Engineer: The surface this minibinder covers, on an ABM domain-containing protein from leotiomyceta, spans exposed strands, loops and neighbouring helices.

The target is: MGYVQRDAEGFVIGLEVPEDEFCVYGTIHAYPEHADALEAVYAQTNQLAKSEPGTLQYCISRDPDDATLFHMFEQYAGRAAFEQHNAQPIIQKLIQDQLFKGVKAVIVKPIPAPASAAR

The starting binder is: GKHVREAIRRTDELVREYQEGRSSAAYLSLNLFPHKRVVRIAREEGDFENAAELKAKIEAAERLIQ

Modelled complex:
Amino acid sequence: MGYVQRDAEGFVIGLEVPEDEFCVYGTIHAYPEHADALEAVYAQTNQLAKSEPGTLQYCISRDPDDATLFHMFEQYAGRAAFEQHNAQPIIQKLIQDQLFKGVKAVIVKPIPAPASAAR
Amino acid sequence: GKHVREAIRRTDELVREYQEGRSSAAYLSLNLFPHKRVVRIAREEGDFENAAELKAKIEAAERLIQ
């Protein structure tokens, strides 16, 4: 039923994404010794996402009070776009580098436009 | 406990989908990362046998997509 499986602390331990448009909201929890490196990666991916056709929204921010906490919202045209984003070399390297201990997230679909608005 | 056995099953499923051409290397790679957290949790709980099994499956999957 849900797109995300979570542990007792709420960290993602499994995910599946919809085939059609969806959003991701959440937090990325960096290891303290890697938080600056993680910020540098996200500075680059925030820019690169602007040129990805199926990445409709992408903004990663660092929490102003907790230097190890990052906030994310992302929106993709569907699973194919999500896979294309994750195939980017910088994203693949990020996944391999293990700069964060985990992610807390929801995957949700945009609320559809009302039928009356289509007239 | 329960999470580590589920992550083992899920990892096998993800690898199968990849090998059968139903998903990309990028999708498999992304899904392996949360399973690494499950390995750590299982070790903290003393479930060393299942933690070692999951770790080995993750490593094999990573070699597969290199």
């Amino acid at each position: 039923m849900g797109y995300v499986q979570r542990d007792a602390e709420g960290f993602v331990i499994g995910l599946e994404v919809p085939e059609d448009e969806f959003c991701v909201y959440g937090t990325i929890h960096a290891y303290p010794e890697h938080a600056d490196a993680l910020e540098a990666v996200y500075a680059q991916t925030n820019q690169l996402a602007k040129s990805e056709p199926g990445t409709l929204q992408y903004c990663i921010s660092r929490d102003p009070d907790d230097a190890t906490l990052f906030h994310m919202f992302e929106q993709y045209a569907g699973r194919a776009a999500f896979e294309q984003h994750n195939a980017q070399p910088i994203i693949q390297k990020l996944i391999q580098d293990q700069l964060f201990k985990g992610v807390k997230a929801v995957i949700v679909k945009p609320i559809p436009a009302p039928a009356s608005a289509a007239r | 406990g329960k999470h580590v056995r589920e992550a083992i099953r899920r990892t096998d499923e993800l690898v199968r989908e990849y090998q059968e051409g139903r998903s990309s290397a990028a999708y498999l790679s992304l899904n392996l990362f949360p399973h690494k957290r499950v390995v750590r949790i299982a070790r903290e709980e003393g479930d060393f046998e299942n933690a070692a099994e999951l770790k080995a499956k993750i490593e094999a999957a990573e070699r597969l997509i290199q």

Analyst: The binder's second helix makes most of the contacts. All structures and outcomes here are computed, not measured, and real binding may differ.

Engineer: What is the predicted effect of Glu6Thr/Leu30Pro/Val38Leu on binding?

Analyst: Decline. Originally, binder Leu30 rests against target Phe82, Asn86 and Ile95, Val38 meets target Ile13, and Glu6 grazes target Gln5. The variant cannot be placed reliably. Proline may disrupt the second helix, though this trial doesn't isolate it.

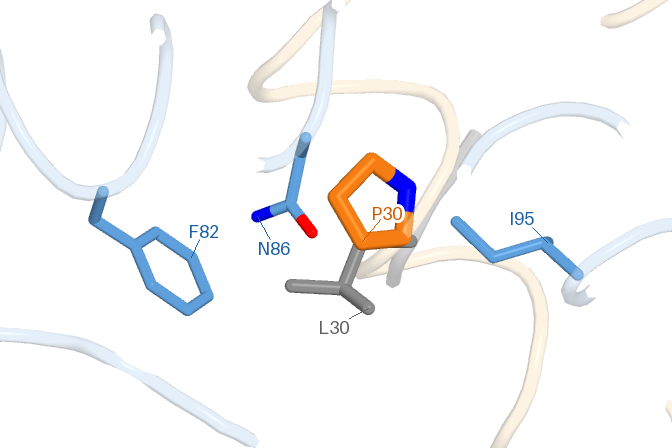
Leu30Pro beside target Phe82, Asn86 and Ile95, with the old side chain gray, the new one orange and target residues blue. Here and below, any dashes link polar atoms that lie close in one sampled model; the discussion ignores those that don't recur across predictions.

Engineer: Does Ser23Thr/Ser24Gly weaken binding?

Analyst: Yes, it is predicted weaker, with no dependable bound arrangement. In the binder's loop, Ser23 brushes target Arg79 and Ser24 hydrogen-bonds to target Glu83. Glycine removes a hydroxyl and may loosen the loop.

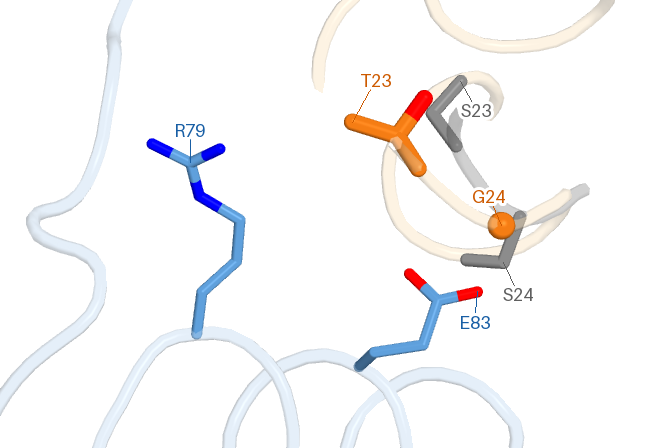
Ser23Thr/Ser24Gly near target Arg79 and Glu83.

Engineer: Is Glu6Arg/Ser29Arg likely to make the binder stickier?

Analyst: Yes, it is predicted far stickier, and becomes the working design. On the binder's first helix, Arg6 lies against target Gln5, which glutamate hardly reached. Binder Arg29 keeps serine's hydrogen bond to target Gln92 and adds packing there and on Gln96. Longer reach may help at either position.

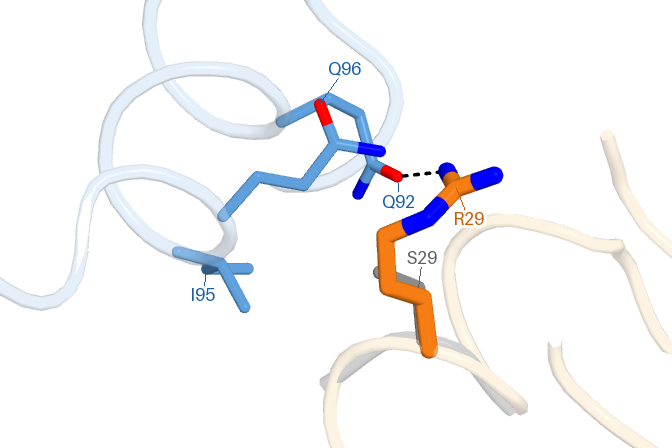
Ser29Arg beside target Gln92, Ile95 and Gln96.

Engineer: Would I regret ordering Tyr27Leu/Arg40Lys?

Analyst: Probably; modelled binding gets much worse. Binder Tyr27 covers target Arg79, Phe82 and Glu83, while leucine reaches only Glu83. Position 40 loses a faint contact with target Lys101, and polar links from binder Arg10, Glu17 and Ser24 disappear. Losing the broad ring is the likelier cause.

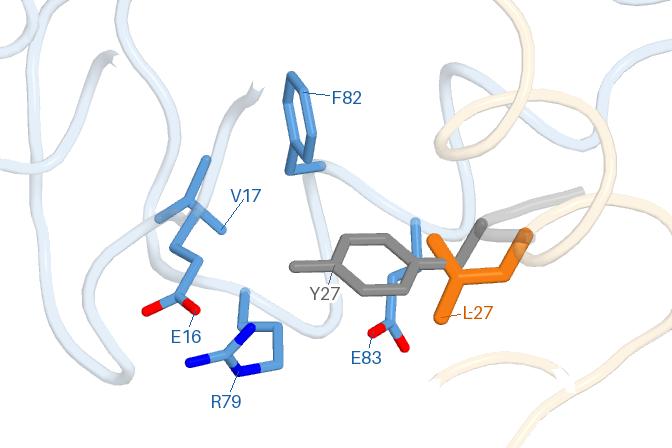
Tyr27Leu among target Val17, Arg79, Phe82 and Glu83.

Engineer: Does Ala26Thr improve affinity?

Analyst: Yes, predicted affinity improves, and the change is kept. Early in the second helix, threonine contacts target Asn86 and Ala87, where alanine met Ala87 and Gln92. Binder Ser23 and Tyr27 gain hydrogen bonds to target Arg79 and the Val17 backbone, perhaps outweighing losses such as binder Glu17's salt bridge.

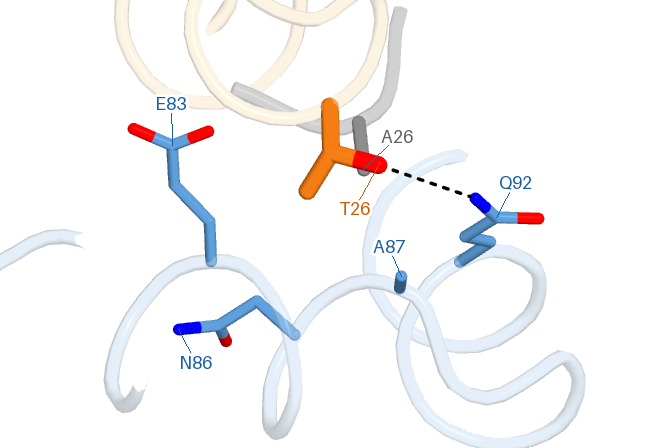
Ala26Thr near target Asn86, Ala87 and Gln92.

Engineer: Give me a verdict on the expected effect of Arg6Met.

Analyst: Decline, and a large one. Both side chains lie against target Gln5, so the contacts don't explain it. Arginine's charge or hydrogen-bonding capacity may matter.

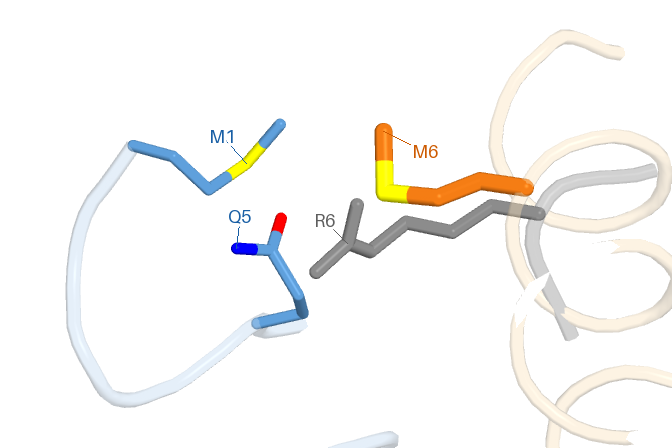
Arg6Met beside target Met1 and Gln5.

Engineer: Does Arg10Asn/Thr26Asn/Arg29Tyr make a weaker binder?

Analyst: Yes, far weaker in the prediction, and its placement is uncertain. Beforehand, binder Arg10 bonds to the target's Leu15 backbone and touches Glu16, Thr26 meets target Asn86 and Ala87, and Arg29 skims target Gln92. Asparagine may be too short to replace Arg10, but any of the three could be responsible.

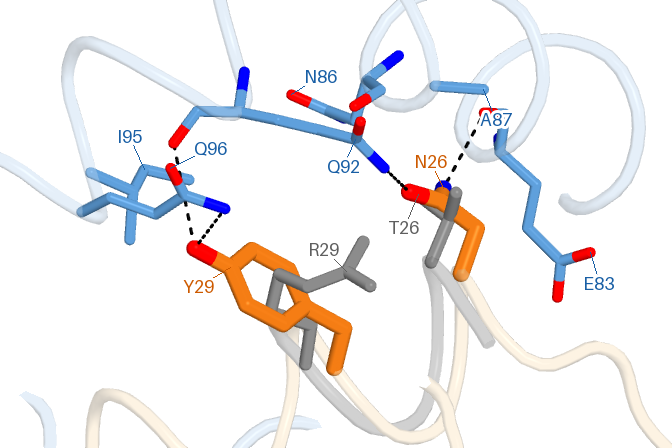
Thr26Asn/Arg29Tyr near target Asn86, Ala87 and Gln92.

Engineer: Should Ile8Leu/Pro34Phe/Glu44Arg make it stickier?

Analyst: Yes, it is expected to be stickier, and all three join the working design. Binder Phe34 keeps proline's contacts with target Val12 and Ile13 and adds Leu15, although binder Arg10 loses its backbone bond there. Phenylalanine plausibly suits both this hydrophobic strand and its own helix. Binder positions 8 and 44 make no lasting contact but could contribute indirectly.

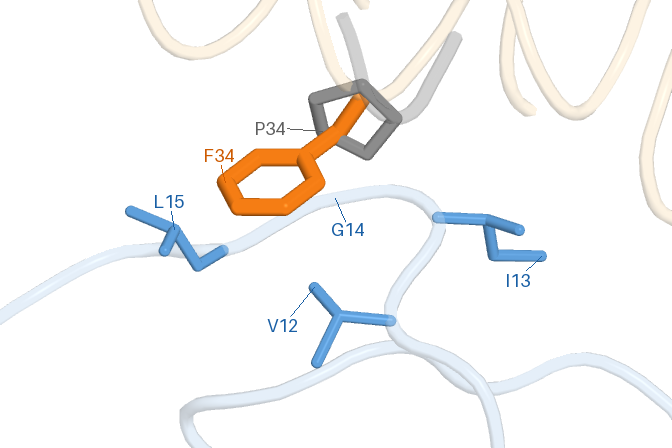
Pro34Phe against target Val12, Ile13, Gly14 and Leu15.

Engineer: Is Ser23Glu/Tyr27Asp an order I'd regret?

Analyst: Probably; predicted binding falls sharply. Binder Ser23 loses its hydrogen bond to target Arg79, and position 27 loses its hold on target Val17. Asp27 forms a salt bridge with Arg79, but both new carboxylates sit near target Glu83, which probably repels them.

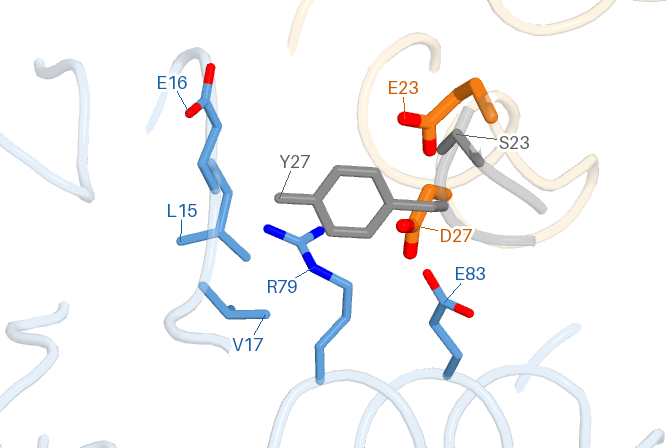
Ser23Glu/Tyr27Asp near target Val17, Arg79 and Glu83.

Engineer: Tell me whether Thr26Lys/Tyr27Trp/Asn31His improves affinity.

Analyst: No, computed affinity drops steeply. Binder Trp27 gains target Phe82 but loses Val17, lacking tyrosine's hydroxyl for the backbone bond. Lys26 shifts toward target Ala87 and Gln92, while His31 preserves a bond to the target's Leu15 backbone. Binder Arg6, Ser23 and Ser24 also lose hydrogen bonds, so the cause may be shared.

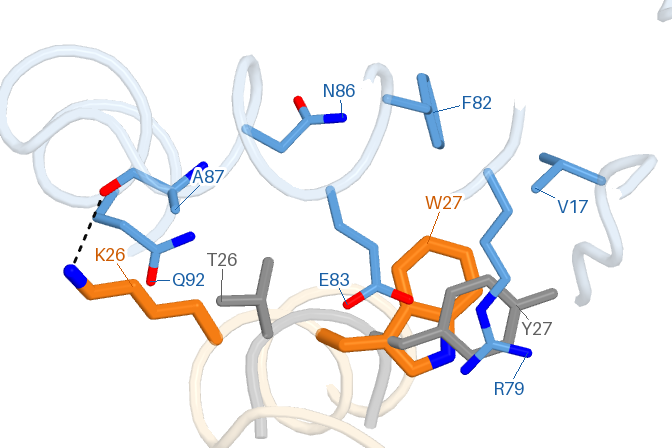
Thr26Lys/Tyr27Trp among target Val17, Phe82, Ala87 and Gln92.

Engineer: What is predicted for Val38Glu/Ile41Tyr?

Analyst: Decline, by a wide margin. These second-helix positions still touch target Ile13 and Asp7, respectively, and Tyr41 adds a hydrogen bond to target Glu9. Lost contacts don't account for it; pressing a carboxylate against hydrophobic Ile13 might.

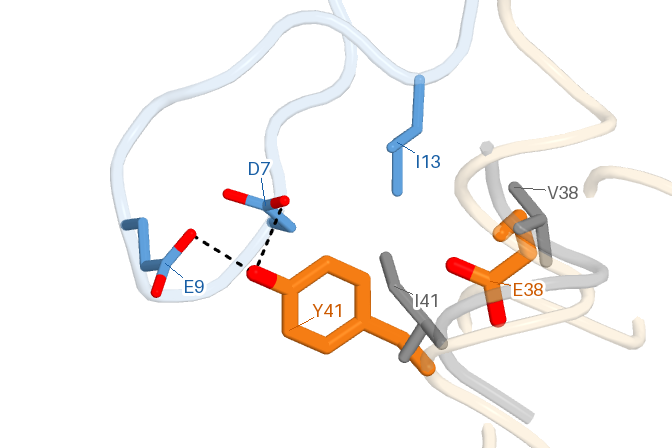
Val38Glu/Ile41Tyr beside target Asp7, Glu9 and Ile13.

Engineer: Does Thr26Ala weaken binding?

Analyst: No, it is predicted stronger, so alanine returns to the working design. It keeps target Asn86 and Ala87 but leaves Glu83, which regains a bond to the binder's Ser24 backbone. Binder Glu17 again pairs with target Arg79. Since threonine was favored earlier, the preference may depend on the changes adopted in between.

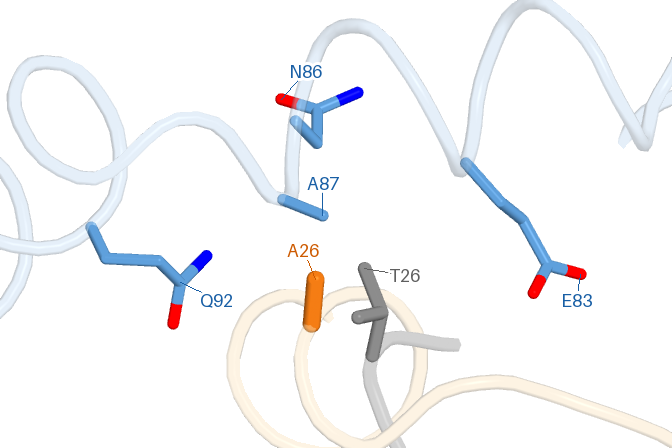
Thr26Ala near target Glu83, Asn86 and Ala87.

Engineer: Is Arg29Ala likely to be stickier?

Analyst: No, predicted binding is about the same, and Arg29 stays. Alanine gives up the hydrogen bond and packing with target Gln92, only grazing it and Ile95, which suggests those interactions add little.

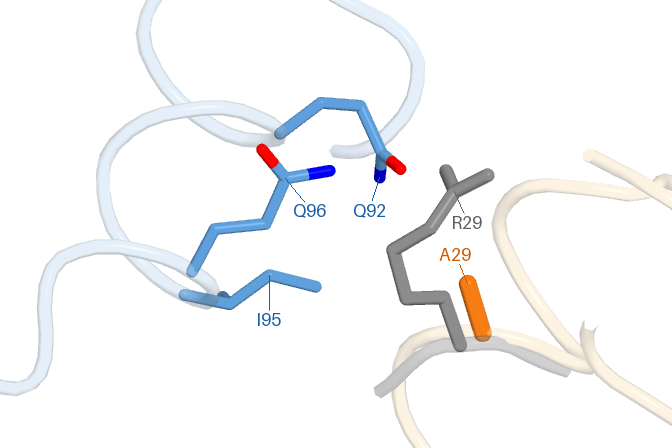
Arg29Ala beside target Gln92, Ile95 and Gln96.

Engineer: Would I regret Arg29Ser, binding-wise?

Analyst: Not really; modelled binding hardly moves, and the working design stands. Serine keeps the hydrogen bond to target Gln92 without arginine's packing. As this restores the starting residue, Glu6Arg probably supplied the earlier paired gain.

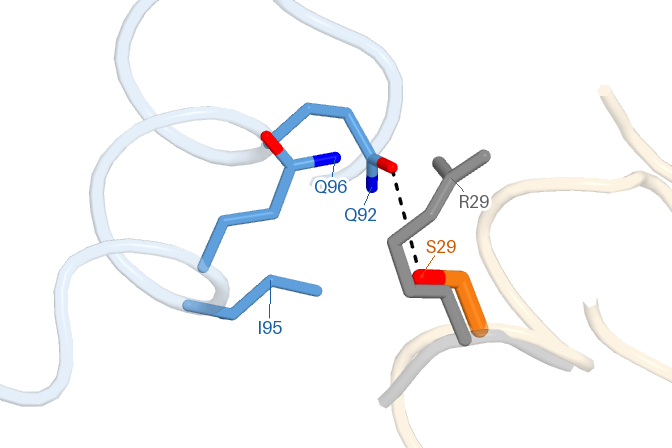
Arg29Ser beside target Gln92, Ile95 and Gln96.

Engineer: Does Phe34Trp raise affinity?

Analyst: No, predicted affinity drops. Binder Phe34 fits against target Val12, Ile13, Gly14, Leu15 and Val103. Tryptophan loses Leu15, and binder Tyr27 loses packing against target Leu15 and Val17. The larger ring may fit this patch less well.

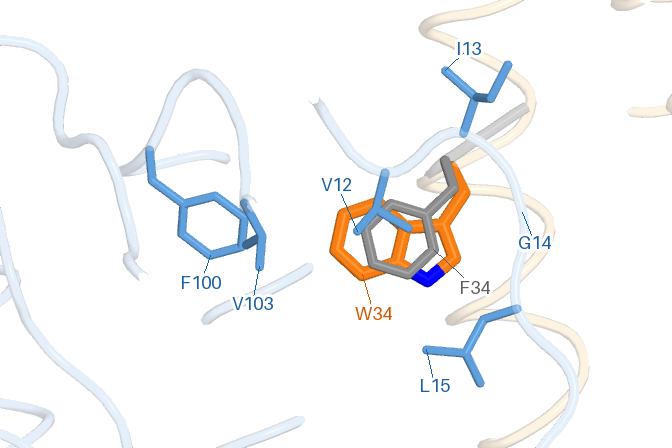
Phe34Trp among target Val12, Ile13, Leu15 and Val103.

Engineer: Sum up the modelled effect of Tyr27Arg.

Analyst: Decline, a steep one. Tyrosine spans target Leu15, Val17, Arg79, Phe82 and Glu83 and bonds to the Val17 backbone. Arginine retains only Glu83, adding a salt bridge to target Glu16. A charge pair apparently cannot replace the ring and hydroxyl.

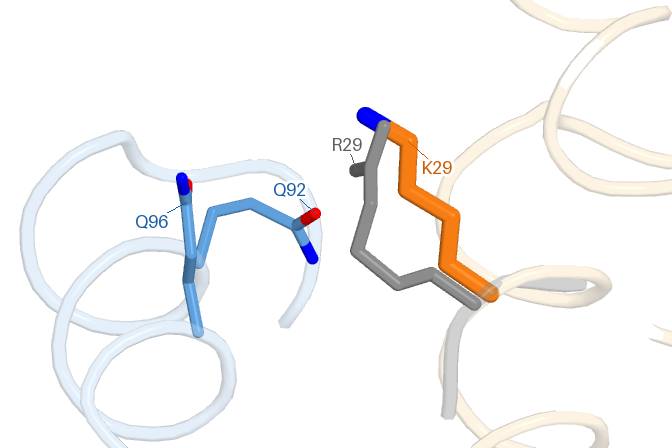
Arg29Lys beside target Gln92 and Gln96.

Engineer: Taking Arg29Lys, which comes just before Tyr27Arg and starts from the same working design, does it weaken binding?

Analyst: No, predicted binding is essentially unchanged. Lysine only brushes target Gln92, where arginine bonds and packs, so that contact again looks dispensable. Neither Arg29Lys nor Tyr27Arg is carried forward.

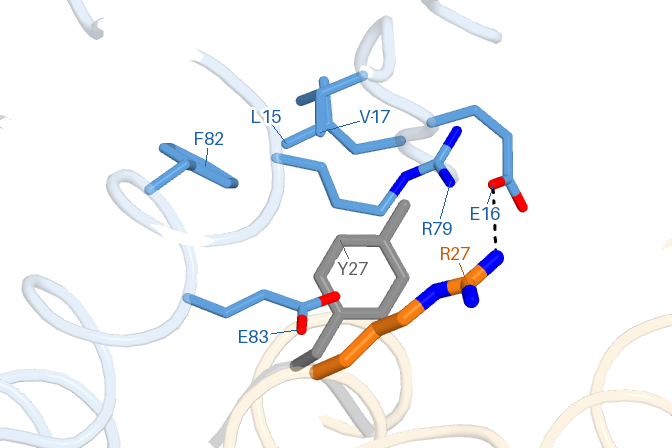
Tyr27Arg among target Glu16, Val17, Phe82 and Glu83.

Engineer: Should Arg29Leu make the binder stickier?

Analyst: No, it is expected to bind about as well, so arginine remains. Leucine cannot keep the hydrogen bond and scarcely reaches target Gln92. A hydrophobic side chain seems to find nothing extra here.

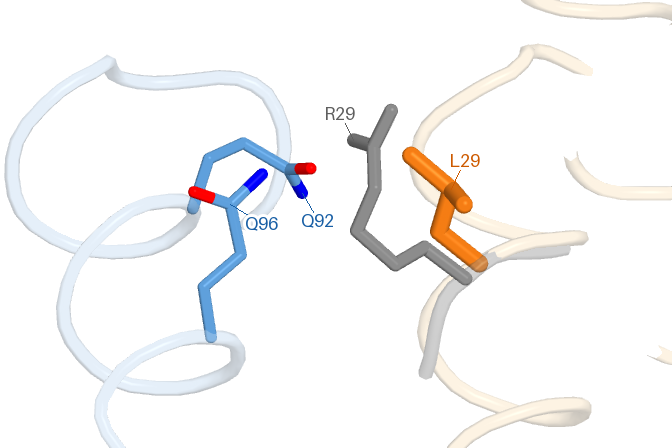
Arg29Leu beside target Gln92 and Gln96.

Engineer: Would I regret ordering Ser24Arg/Tyr27Lys/His35Ser?

Analyst: Probably; predicted binding is far worse. Binder Arg24 trades hydrogen bonds with target Glu83 for contact with Ala87. Lys27 loses nearly all of tyrosine's packing, and Ser35 loses a light touch on target Ile13 and Gly14. This fits the other Tyr27 replacements, though the effects aren't separated.

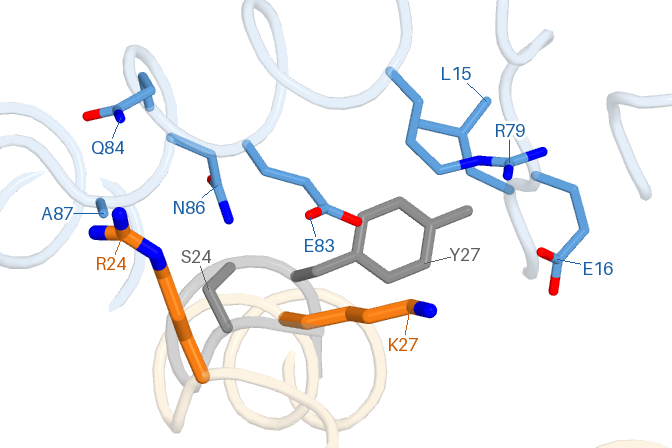
Ser24Arg/Tyr27Lys near target Glu83, Asn86 and Ala87.

Engineer: Which design is best overall?

Analyst: The one carrying Glu6Arg/Ile8Leu/Ser29Arg/Pro34Phe/Glu44Arg. It is predicted to bind far better than the start, with a confidently modelled interface.

Its sequence is: GKHVRRALRRTDELVREYQEGRSSAAYLRLNLFFHKRVVRIARREGDFENAAELKAKIEAAERLIQ

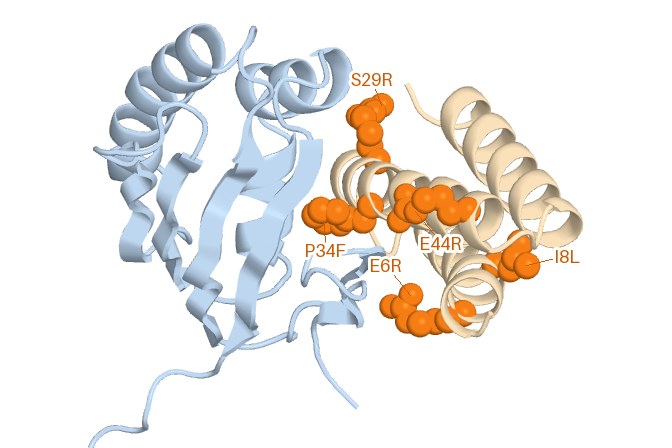
The final complex, with the target pale blue, the binder pale orange and side chains that differ from the start as orange spheres.

Engineer: What does this target want from a binder?

Analyst: The predictions favor two aromatic anchors on the binder's second helix. Tyrosine at 27 covers target Arg79, Phe82 and Glu83 while bonding to the Val17 backbone, and phenylalanine at 34 lies along target Val12 to Leu15. They also favor arginine at binder position 6, beside target Gln5.

Binder Arg10, Glu17, Ser24, Asn31 and Arg37 supply polar links, while Leu30, Phe33 and Val38 meet hydrophobic groups, though none is tested alone. Position 26 suits alanine or threonine depending on context, and 29 tolerates varied side chains.

The predictions argue against replacing Tyr27, enlarging Phe34 or putting methionine at 6. Less certainly, because those changes come in groups, they disfavor proline at 30, glycine at 24, and acidic side chains beside target Glu83 or Ile13.